Mutational analysis of a minibinder against a CtsR family regulator

The target was a CtsR family transcriptional regulator from a Bacillota bacterium. The site lay mainly on its C-terminal helices, where hydrophobic side chains were bordered by polar and charged ones. All structures and binding effects described here were predicted by computation, not measured.

Target sequence: MASLADLIESYIKQQLRRSENQAIAISRAQLAELFSCVPSQINYVLTTRFTMERGYMIESRRGGGGYIRIVRVDKSDRPRMAEQLLLEIGDEISESQAEQFLASFRELGVLSDKQKRVIRALLQRETAQIGQGRARLRASLLRSLVILIMQCNNENEV

Starting binder sequence: NNFFLSKEQLDKFLENLKEQLLDFLKEIIIEESGGSEEENEKKIEEAKKRADKAFDELKKVFLDD

Predicted complex (target, then binder):
Amino acid sequence: MASLADLIESYIKQQLRRSENQAIAISRAQLAELFSCVPSQINYVLTTRFTMERGYMIESRRGGGGYIRIVRVDKSDRPRMAEQLLLEIGDEISESQAEQFLASFRELGVLSDKQKRVIRALLQRETAQIGQGRARLRASLLRSLVILIMQCNNENEV
Amino acid sequence: NNFFLSKEQLDKFLENLKEQLLDFLKEIIIEESGGSEEENEKKIEEAKKRADKAFDELKKVFLDD
Repeated sequence: MASLADLIESYIKQQLRRSENQAIAISRAQLAELFSCVPSQINYVLTTRFTMERGYMIESRRGGGGYIRIVRVDKSDRPRMAEQLLLEIGDEISESQAEQFLASFRELGVLSDKQKRVIRALLQRETAQIGQGRARLRASLLRSLVILIMQCNNENEV
Repeated sequence: NNFFLSKEQLDKFLENLKEQLLDFLKEIIIEESGGSEEENEKKIEEAKKRADKAFDELKKVFLDD
């Protein structure tokens, strides 16, 4: 008998297969309502079944309506994934947006807790030295760090 | 094993990133201070020392030392 987590996983995978761009946007609340469960159960499925190791990336934006974006990423498409991430960071990023980005990488297992803390401290410390251009500097540093992170995690067995 | 980059490639990548940081800080320091060359050079030198320390920490956590 399929577990609730199996049903939620199957639903999300079906929506991804029907998507033209291998990505969907959906609310945790809408999923929880659809499956008559609490949002923490949705978070459990997202963090255990839709991992980078399994070829998925999850983008979460707080204050943006509660939606998450789930992207299916083929291992051969990692350069495209890096390009997509760089576009989402853009030329400027707020401190809260950068923190959400780092938290997403930590949830996906791309960063360790120690790596996340050191990166966050770097971003906070260096932007605190200036009065203007903080968001621009933050974005520039974060974009370069994404490239580093992807190079460190680009190693795969085939 | 978790290193796609060699130590030399990582060092070069981080050095380039540090140069990018210092270029940004130099431009902002000059704009904000109003152009006192001696004060700007002192702030830039302090920024270099801070960046060296921060990037050594960053290197360690990616090398898993």

The 65-residue binder presented an N-terminal loop and two helices to the target. Each round mutated the baseline, meaning the best design up to that point. All mutations were in the binder.

Round 1. Against the target, the Phe4→Met, Leu21→Val and Phe62→Tyr variant was predicted to perform worse than the baseline. Loop residue Phe4 had touched target Glu155, and Leu21 in helix 1 had met target Glu126, Leu137 and Leu141. Phe62 in helix 2 had rested among target Ile119, Leu148, Ile149 and Cys152, nonpolar surroundings that may disfavor a hydroxyl. The variant could not be placed reliably.

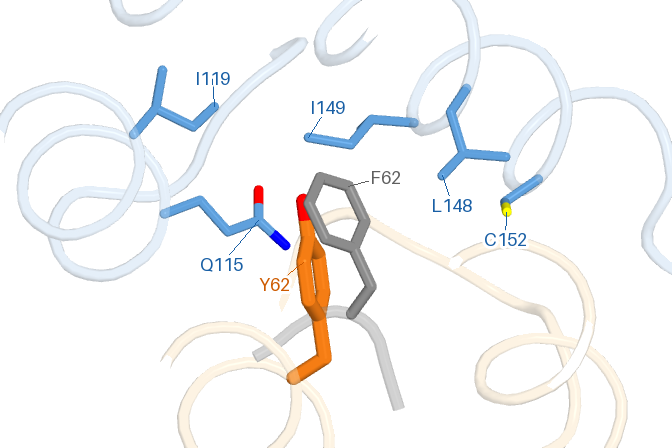
Phe62→Tyr, with the old side chain gray, the new one orange, and target Gln115, Ile119, Leu148, Ile149 and Cys152 blue. The close-ups each come from a single predicted structure, whose polar contacts are dashed; a bond that most other predictions lack is treated as absent in the text.

Round 2. The binder with Gln20→Glu and Phe55→Leu was a predicted hit comparable to the baseline, which was retained. Gln20 in helix 1 had hydrogen-bonded to target Ser144, and Phe55 in helix 2 had lain against target Leu122. Glutamate can still accept hydrogen bonds and leucine remains hydrophobic, but no dependable structure showed whether these contacts survived.

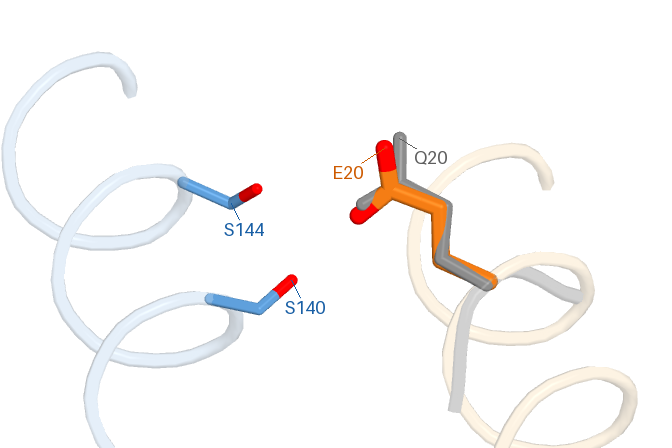
Gln20→Glu, overlaid on the earlier pose, with target Ser140 and Ser144.

Round 3. The Glu32→Lys and Phe62→Gln variant was expected to associate less readily than the baseline. Glu32 in helix 1 had touched target Ile130 and hydrogen-bonded to the backbone of target Gly131 and Gln132. Reversing that charge, or making position 62 polar, could have been responsible, although the new binding geometry was uncertain.

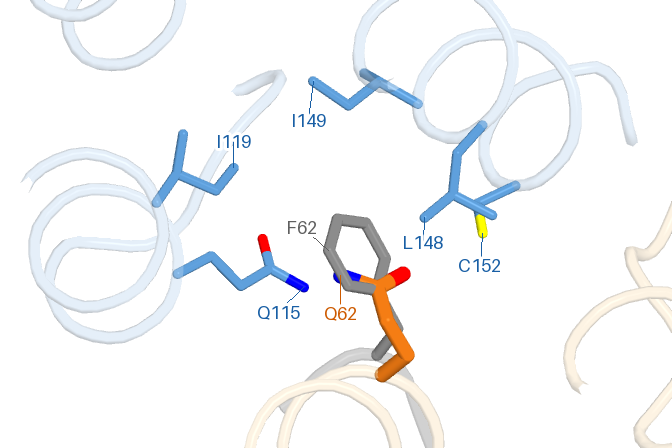
Phe62→Gln, overlaid on the earlier pose, with target Ile119, Leu148, Ile149 and Cys152.

Round 4. For the Leu5→Phe, Phe13→Asn and Leu58→Tyr variant, predicted binding deteriorated. The original residues, in the loop, helix 1 and helix 2, had contacted target Gln151, Leu148 and Val118, respectively. Asparagine offered less packing surface and tyrosine may have crowded position 58, but no reliable complex distinguished these explanations.

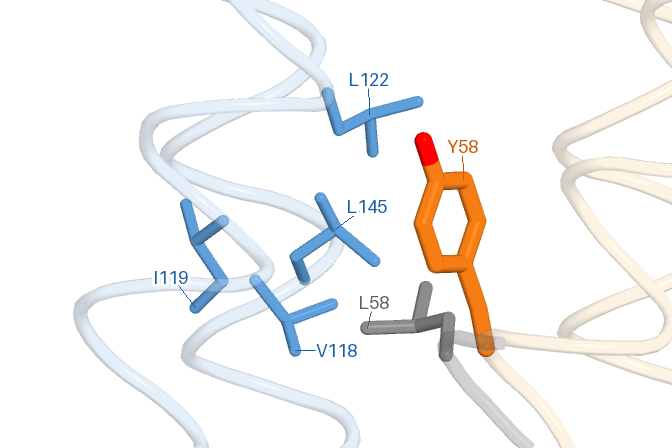
Leu58→Tyr with target Val118, Ile119, Leu122 and Leu145.

Round 5. Against the target, the Leu5→Met, Phe13→Tyr and Arg50→Leu variant was predicted to perform far better, and it became the baseline. Position 5 exchanged packing against target Gln151 for a backbone hydrogen bond to it. Position 13 left target Leu148 for Ser144 and Ile147, hydrogen-bonding to the Ser144 backbone, as a phenylalanine side chain cannot. The binder shifted, bringing its Phe3 onto target Arg78, Pro79 and Ile147. Together, these gains may have outweighed the loss in helix 2 of Arg50's salt bridge to target Glu126 and its contact with target Gln129.

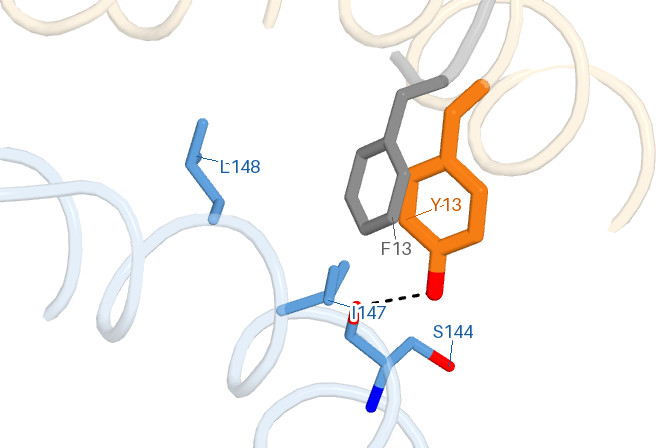
Phe13→Tyr with target Ser144, Ile147 and Leu148.

Round 6. The binder with Glu15→Asp and Lys53→Ser was a stronger predicted hit and became the baseline. Neither position 15 in helix 1 nor position 53 in helix 2 touched the target consistently before or after, so contacts did not explain the gain.

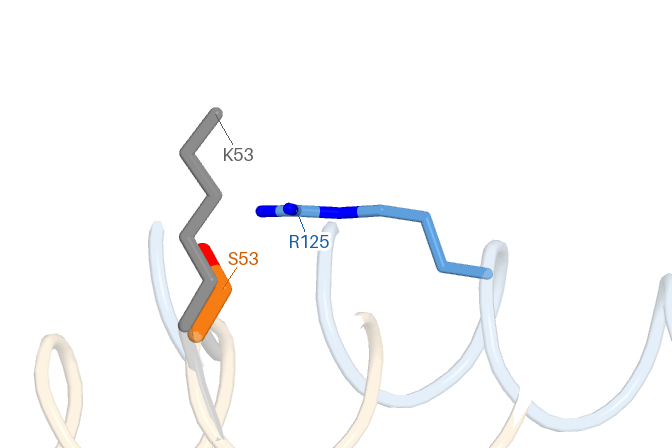
Lys53→Ser with target Arg125.

Round 7. The Met5→Asn, Leu17→Ser and Phe62→Asn variant was expected to associate far less readily than the baseline. Met5 had bonded through its backbone to target Gln151, Leu17 in helix 1 had covered target Ser144, and Phe62 had nestled among target Leu111, Gln115, Ile119, Leu148 and Cys152. No trustworthy pose emerged, plausibly because so much hydrophobic surface had been removed.

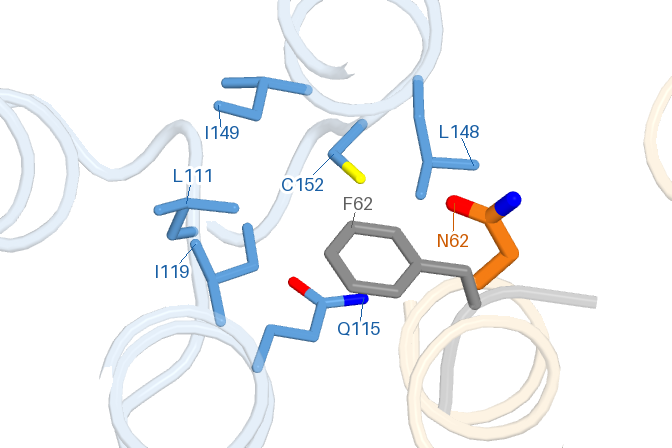
Phe62→Asn, overlaid on the earlier pose, with target Leu111, Ile119, Leu148 and Cys152.

Round 8. For the Phe3→Leu and Leu25→Gln variant, predicted binding weakened. In the loop, Phe3 had spanned target Arg78, Pro79, Ala82, Ile147 and Met150, whereas the smaller leucine only grazed target Gln151. Position 25 in helix 1 traded packing against target Gln129 for a hydrogen bond to target Glu126, which apparently did not compensate.

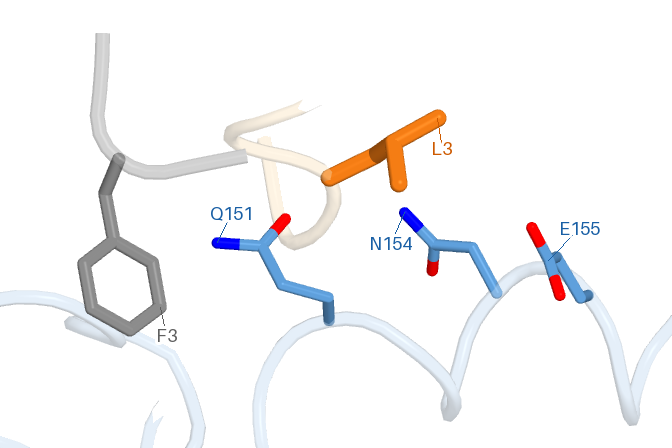
Phe3→Leu, with the old binder overlaid on the new pose, beside target Gln151, Asn154 and Glu155.

Round 9. Against the target, the Phe4→Ala, Glu32→Tyr and Ala51→Asp variant was predicted to perform far worse than the baseline. Phe4 had leaned on target Arg78, while Glu32 had skimmed target Gly131 and Gln132, and Ala51 in helix 2 had just reached target Glu126. Lost ring packing and repulsion between acidic side chains were possible causes, but the variant's placement was unresolved.

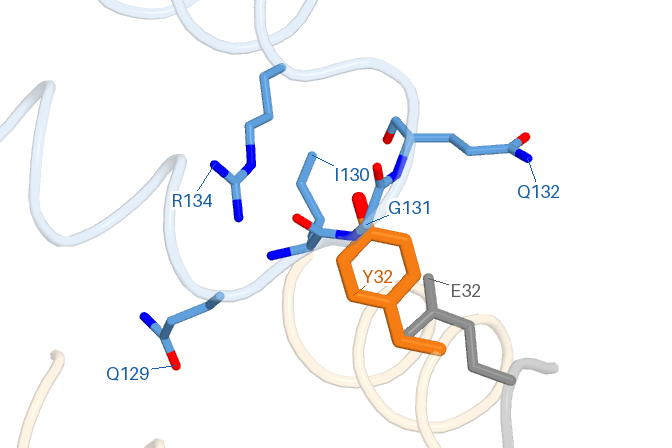
Glu32→Tyr, overlaid on the earlier pose, with target Ile130, Gly131 and Gln132.

Round 10. The binder with Met5→Ile, Tyr13→Lys and Ala54→Tyr was a much weaker predicted hit than the baseline. Ile5 kept a backbone hydrogen bond to target Gln151. In helix 2, Tyr54 covered target Ala121, Leu122 and Arg125, where alanine had made little contact. Lys13, however, lay against target Leu148 without the bond to target Ser144, and binder Leu14 lost its own contact with Leu148. These losses may have outweighed the added packing.

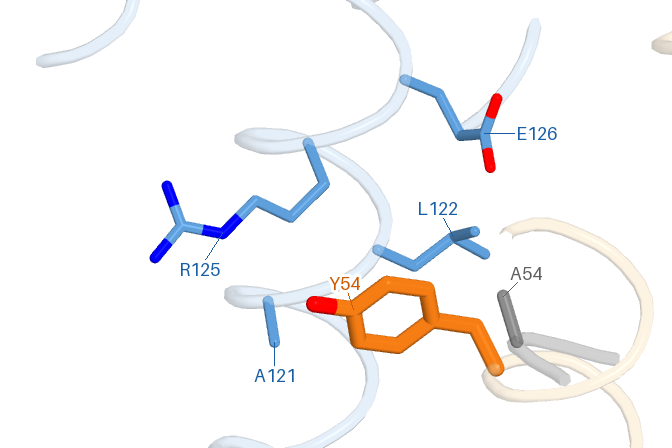
Ala54→Tyr with target Ala121, Leu122, Arg125 and Glu126.

Round 11. The Phe3→Trp and Ala47→Ser variant was expected to associate about as readily as the baseline and was not carried forward. Trp3 retained target Pro79, Ala82 and Ile147 and reached Leu86 and Val146, suggesting that this patch accepted a larger ring. A backbone hydrogen bond to target Gln151 now came from Trp3 instead of Met5. Position 47 in helix 2 still only brushed target Gln129.

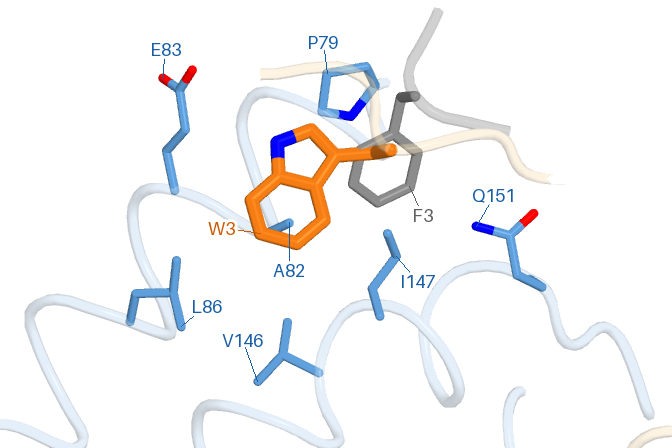
Phe3→Trp with target Pro79, Ala82, Leu86, Val146, Ile147 and Gln151.

Round 12. For the Phe4→Thr and Val61→Trp variant, predicted binding deteriorated sharply. Val61 in helix 2 had fitted against target Lys114, Gln115 and Val118, with a backbone hydrogen bond to Gln115. Tryptophan may have been too bulky there, and threonine removed the ring beside target Arg78. The new contacts could not be assigned with confidence.

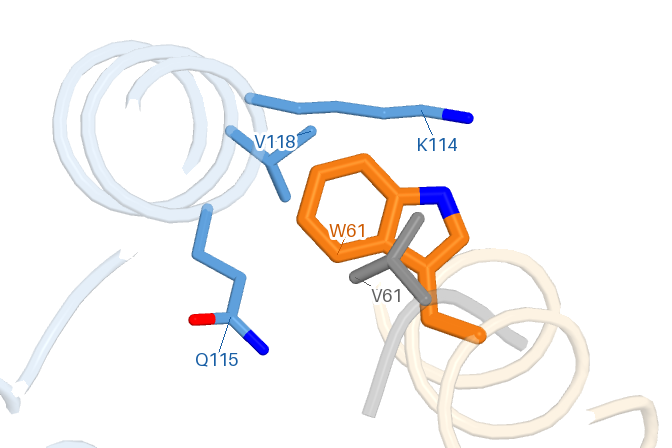
Val61→Trp with target Lys114, Gln115 and Val118.

Round 13. Against the target, the Phe24→Leu, Glu32→Ile and Glu57→Asp variant was predicted to perform far worse than the baseline. Phe24 in helix 1 and Glu57 in helix 2 had packed against target Leu137 and Val118, respectively, which their smaller replacements scarcely reached. Ile32 made no lasting contact and the binder shifted, consistent with a looser fit.

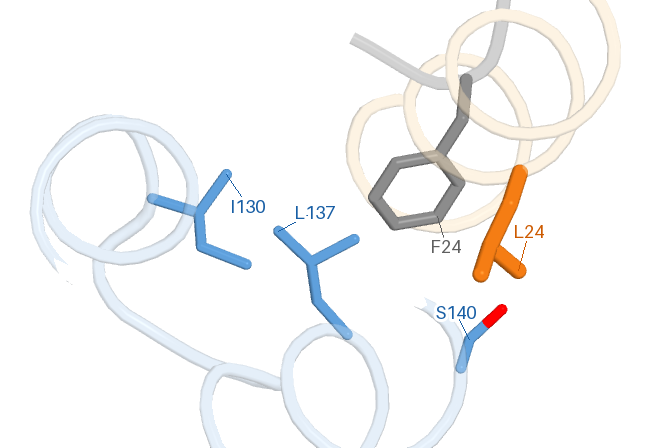
Phe24→Leu with target Ile130, Leu137 and Ser140.

Round 14. The binder with Phe24→Met, Ile28→Leu and Glu57→Pro was a comparable predicted hit, leaving the baseline unchanged. In helix 1, Met24 kept target Leu137 and added Arg136 and Ser140, while Leu28 preserved the contact with target Ile130. Pro57 only grazed target Val118, and proline tends to strain helices, so gains and losses may have cancelled.

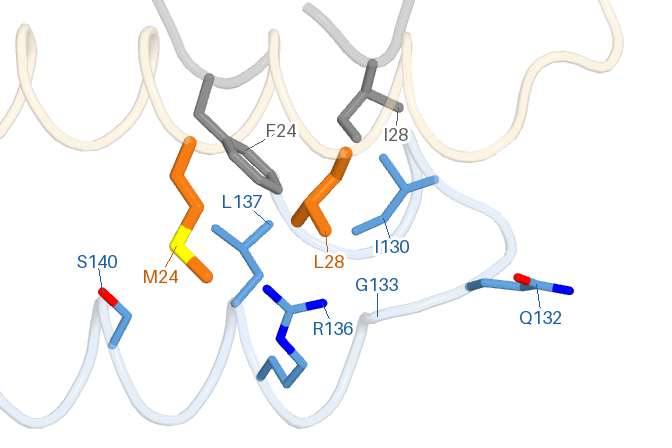
Phe24→Met and Ile28→Leu with target Ile130, Arg136, Leu137 and Ser140.

Round 15. The Phe4→Tyr, Val61→Ser and Phe62→Leu variant was expected to associate much less readily than the baseline. Besides altering the ring next to target Arg78, it shrank both helix 2 residues that had gripped the surface around target Gln115, Val118 and Ile119. Reduced hydrophobic packing was a plausible cause, though the pose remained doubtful.

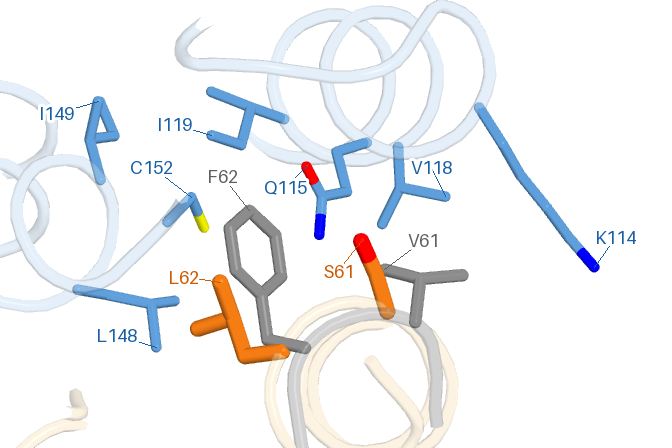
Phe62→Leu and Val61→Ser, overlaid on the earlier pose, with target Gln115, Val118, Ile119 and Leu148.

Round 16. For the Ala47→Met, Ala54→Ser and Leu58→Tyr variant, predicted binding fell steeply. Both alanines had made only marginal contacts, whereas Leu58 had sat against target Val118 and Leu148. As in round 4, a bulkier, more polar tyrosine may have fitted poorly, but neither round isolated it or yielded a dependable complex.

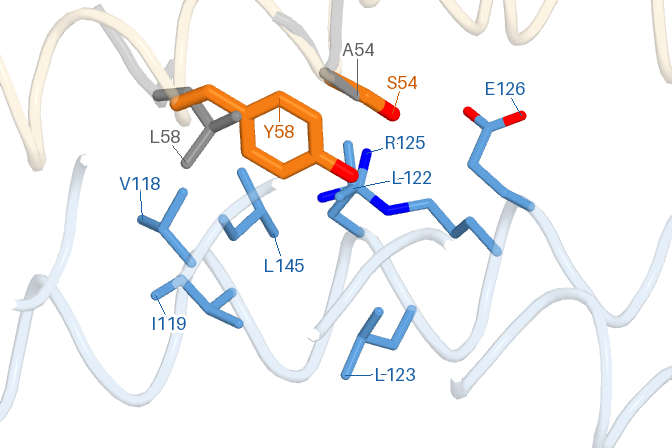
Leu58→Tyr and Ala54→Ser, overlaid on the earlier pose, with target Val118, Leu122 and Glu126.

Round 17. Against the target, the Leu25→Ala, Ala54→Glu and Phe62→Leu variant was predicted to perform far worse than the baseline. It shortened side chains that had met target Gln129 and the hydrophobic patch around target Ile119. It also put a potentially repulsive charge where alanine had brushed target Glu126. No clear binding mode was available to test these inferences.

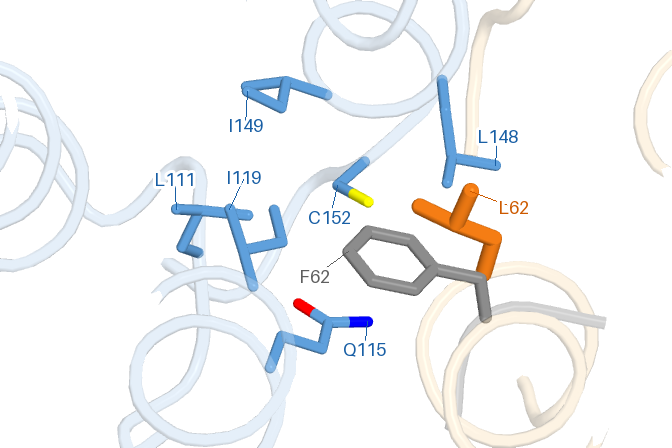
Phe62→Leu, overlaid on the earlier pose, with target Leu111, Ile119, Leu148 and Cys152.

Round 18. The binder with Phe24→Tyr and Phe62→Tyr was a far weaker predicted hit than the baseline. Tyr24 stayed on target Leu137. Tyr62 kept target Gln115, Leu148 and Cys152 but lost Leu111 and Ile119, suggesting that the hydroxyl kept the ring from seating fully. Binder Phe3 and Tyr13 also lost packing against target Ile147 and Ser144, respectively.

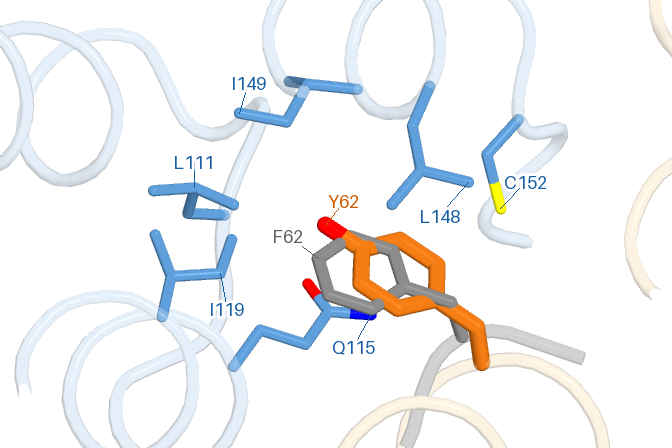
Phe62→Tyr with target Leu111, Gln115, Ile119, Leu148 and Cys152.

Round 19. The Phe24→Tyr, Leu50→Arg and Ala54→His variant was expected to associate more readily, and it became the baseline. Leu50 and Ala54 had hardly touched the target. The restored Arg50 formed a salt bridge with target Glu126 and a hydrogen bond to target Gln129, while His54 packed against target Leu122 and Arg125 and hydrogen-bonded to Glu126. This polar network plausibly explained the gain. Tyr24 again stayed on target Leu137, pointing to Tyr62 as the likelier liability in round 18.

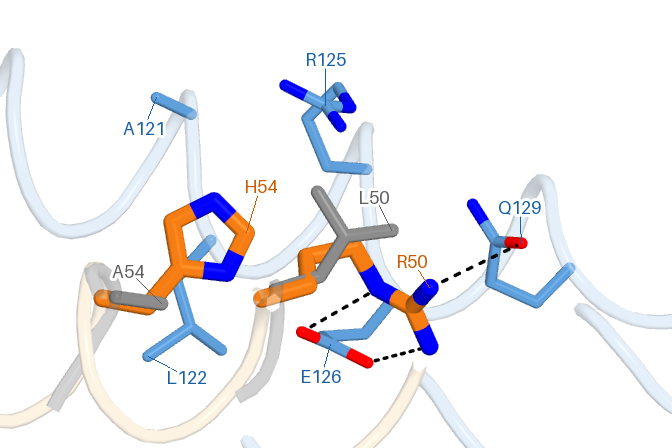
Ala54→His and Leu50→Arg with target Leu122, Arg125, Glu126 and Gln129.

The round 19 design was the best overall, with a confidently modelled interface and far better predicted binding than the start. It carried Leu5→Met, Phe13→Tyr, Glu15→Asp, Phe24→Tyr, Lys53→Ser and Ala54→His.

Final binder sequence: NNFFMSKEQLDKYLDNLKEQLLDYLKEIIIEESGGSEEENEKKIEEAKKRADSHFDELKKVFLDD

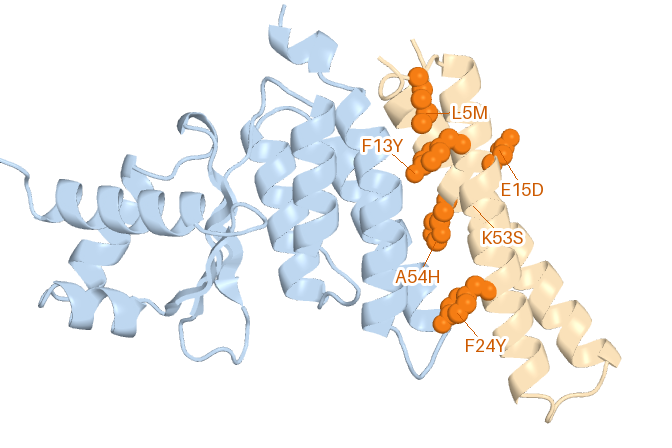
The final complex, with the target pale blue, the binder pale orange and side chains differing from the start as orange spheres.

Because every round combined mutations, preferences at single positions remained inferences. In helix 2, the predictions favored hydrophobic Phe55, Leu58, Val61 and Phe62 against the surface around target Val118, Ile119, Leu122 and Leu148, and every variant replacing Phe62 fared worse. Nearby, they favored hydrogen-bond donors, Arg50 and His54, around target Glu126. In the loop, they favored an aromatic residue at position 3 against target Pro79 and Ala82, Phe4 beside target Arg78, and backbone hydrogen bonding to target Gln151. In helix 1, they favored Tyr13 bonded to the backbone of target Ser144, with an aromatic ring or methionine at position 24 to reach target Leu137. The changes to avoid, by these predictions, were smaller or more polar residues at binder position 62, tryptophan or serine at 61, tyrosine at 58, leucine at 3 or 24, and acidic residues facing target Glu126.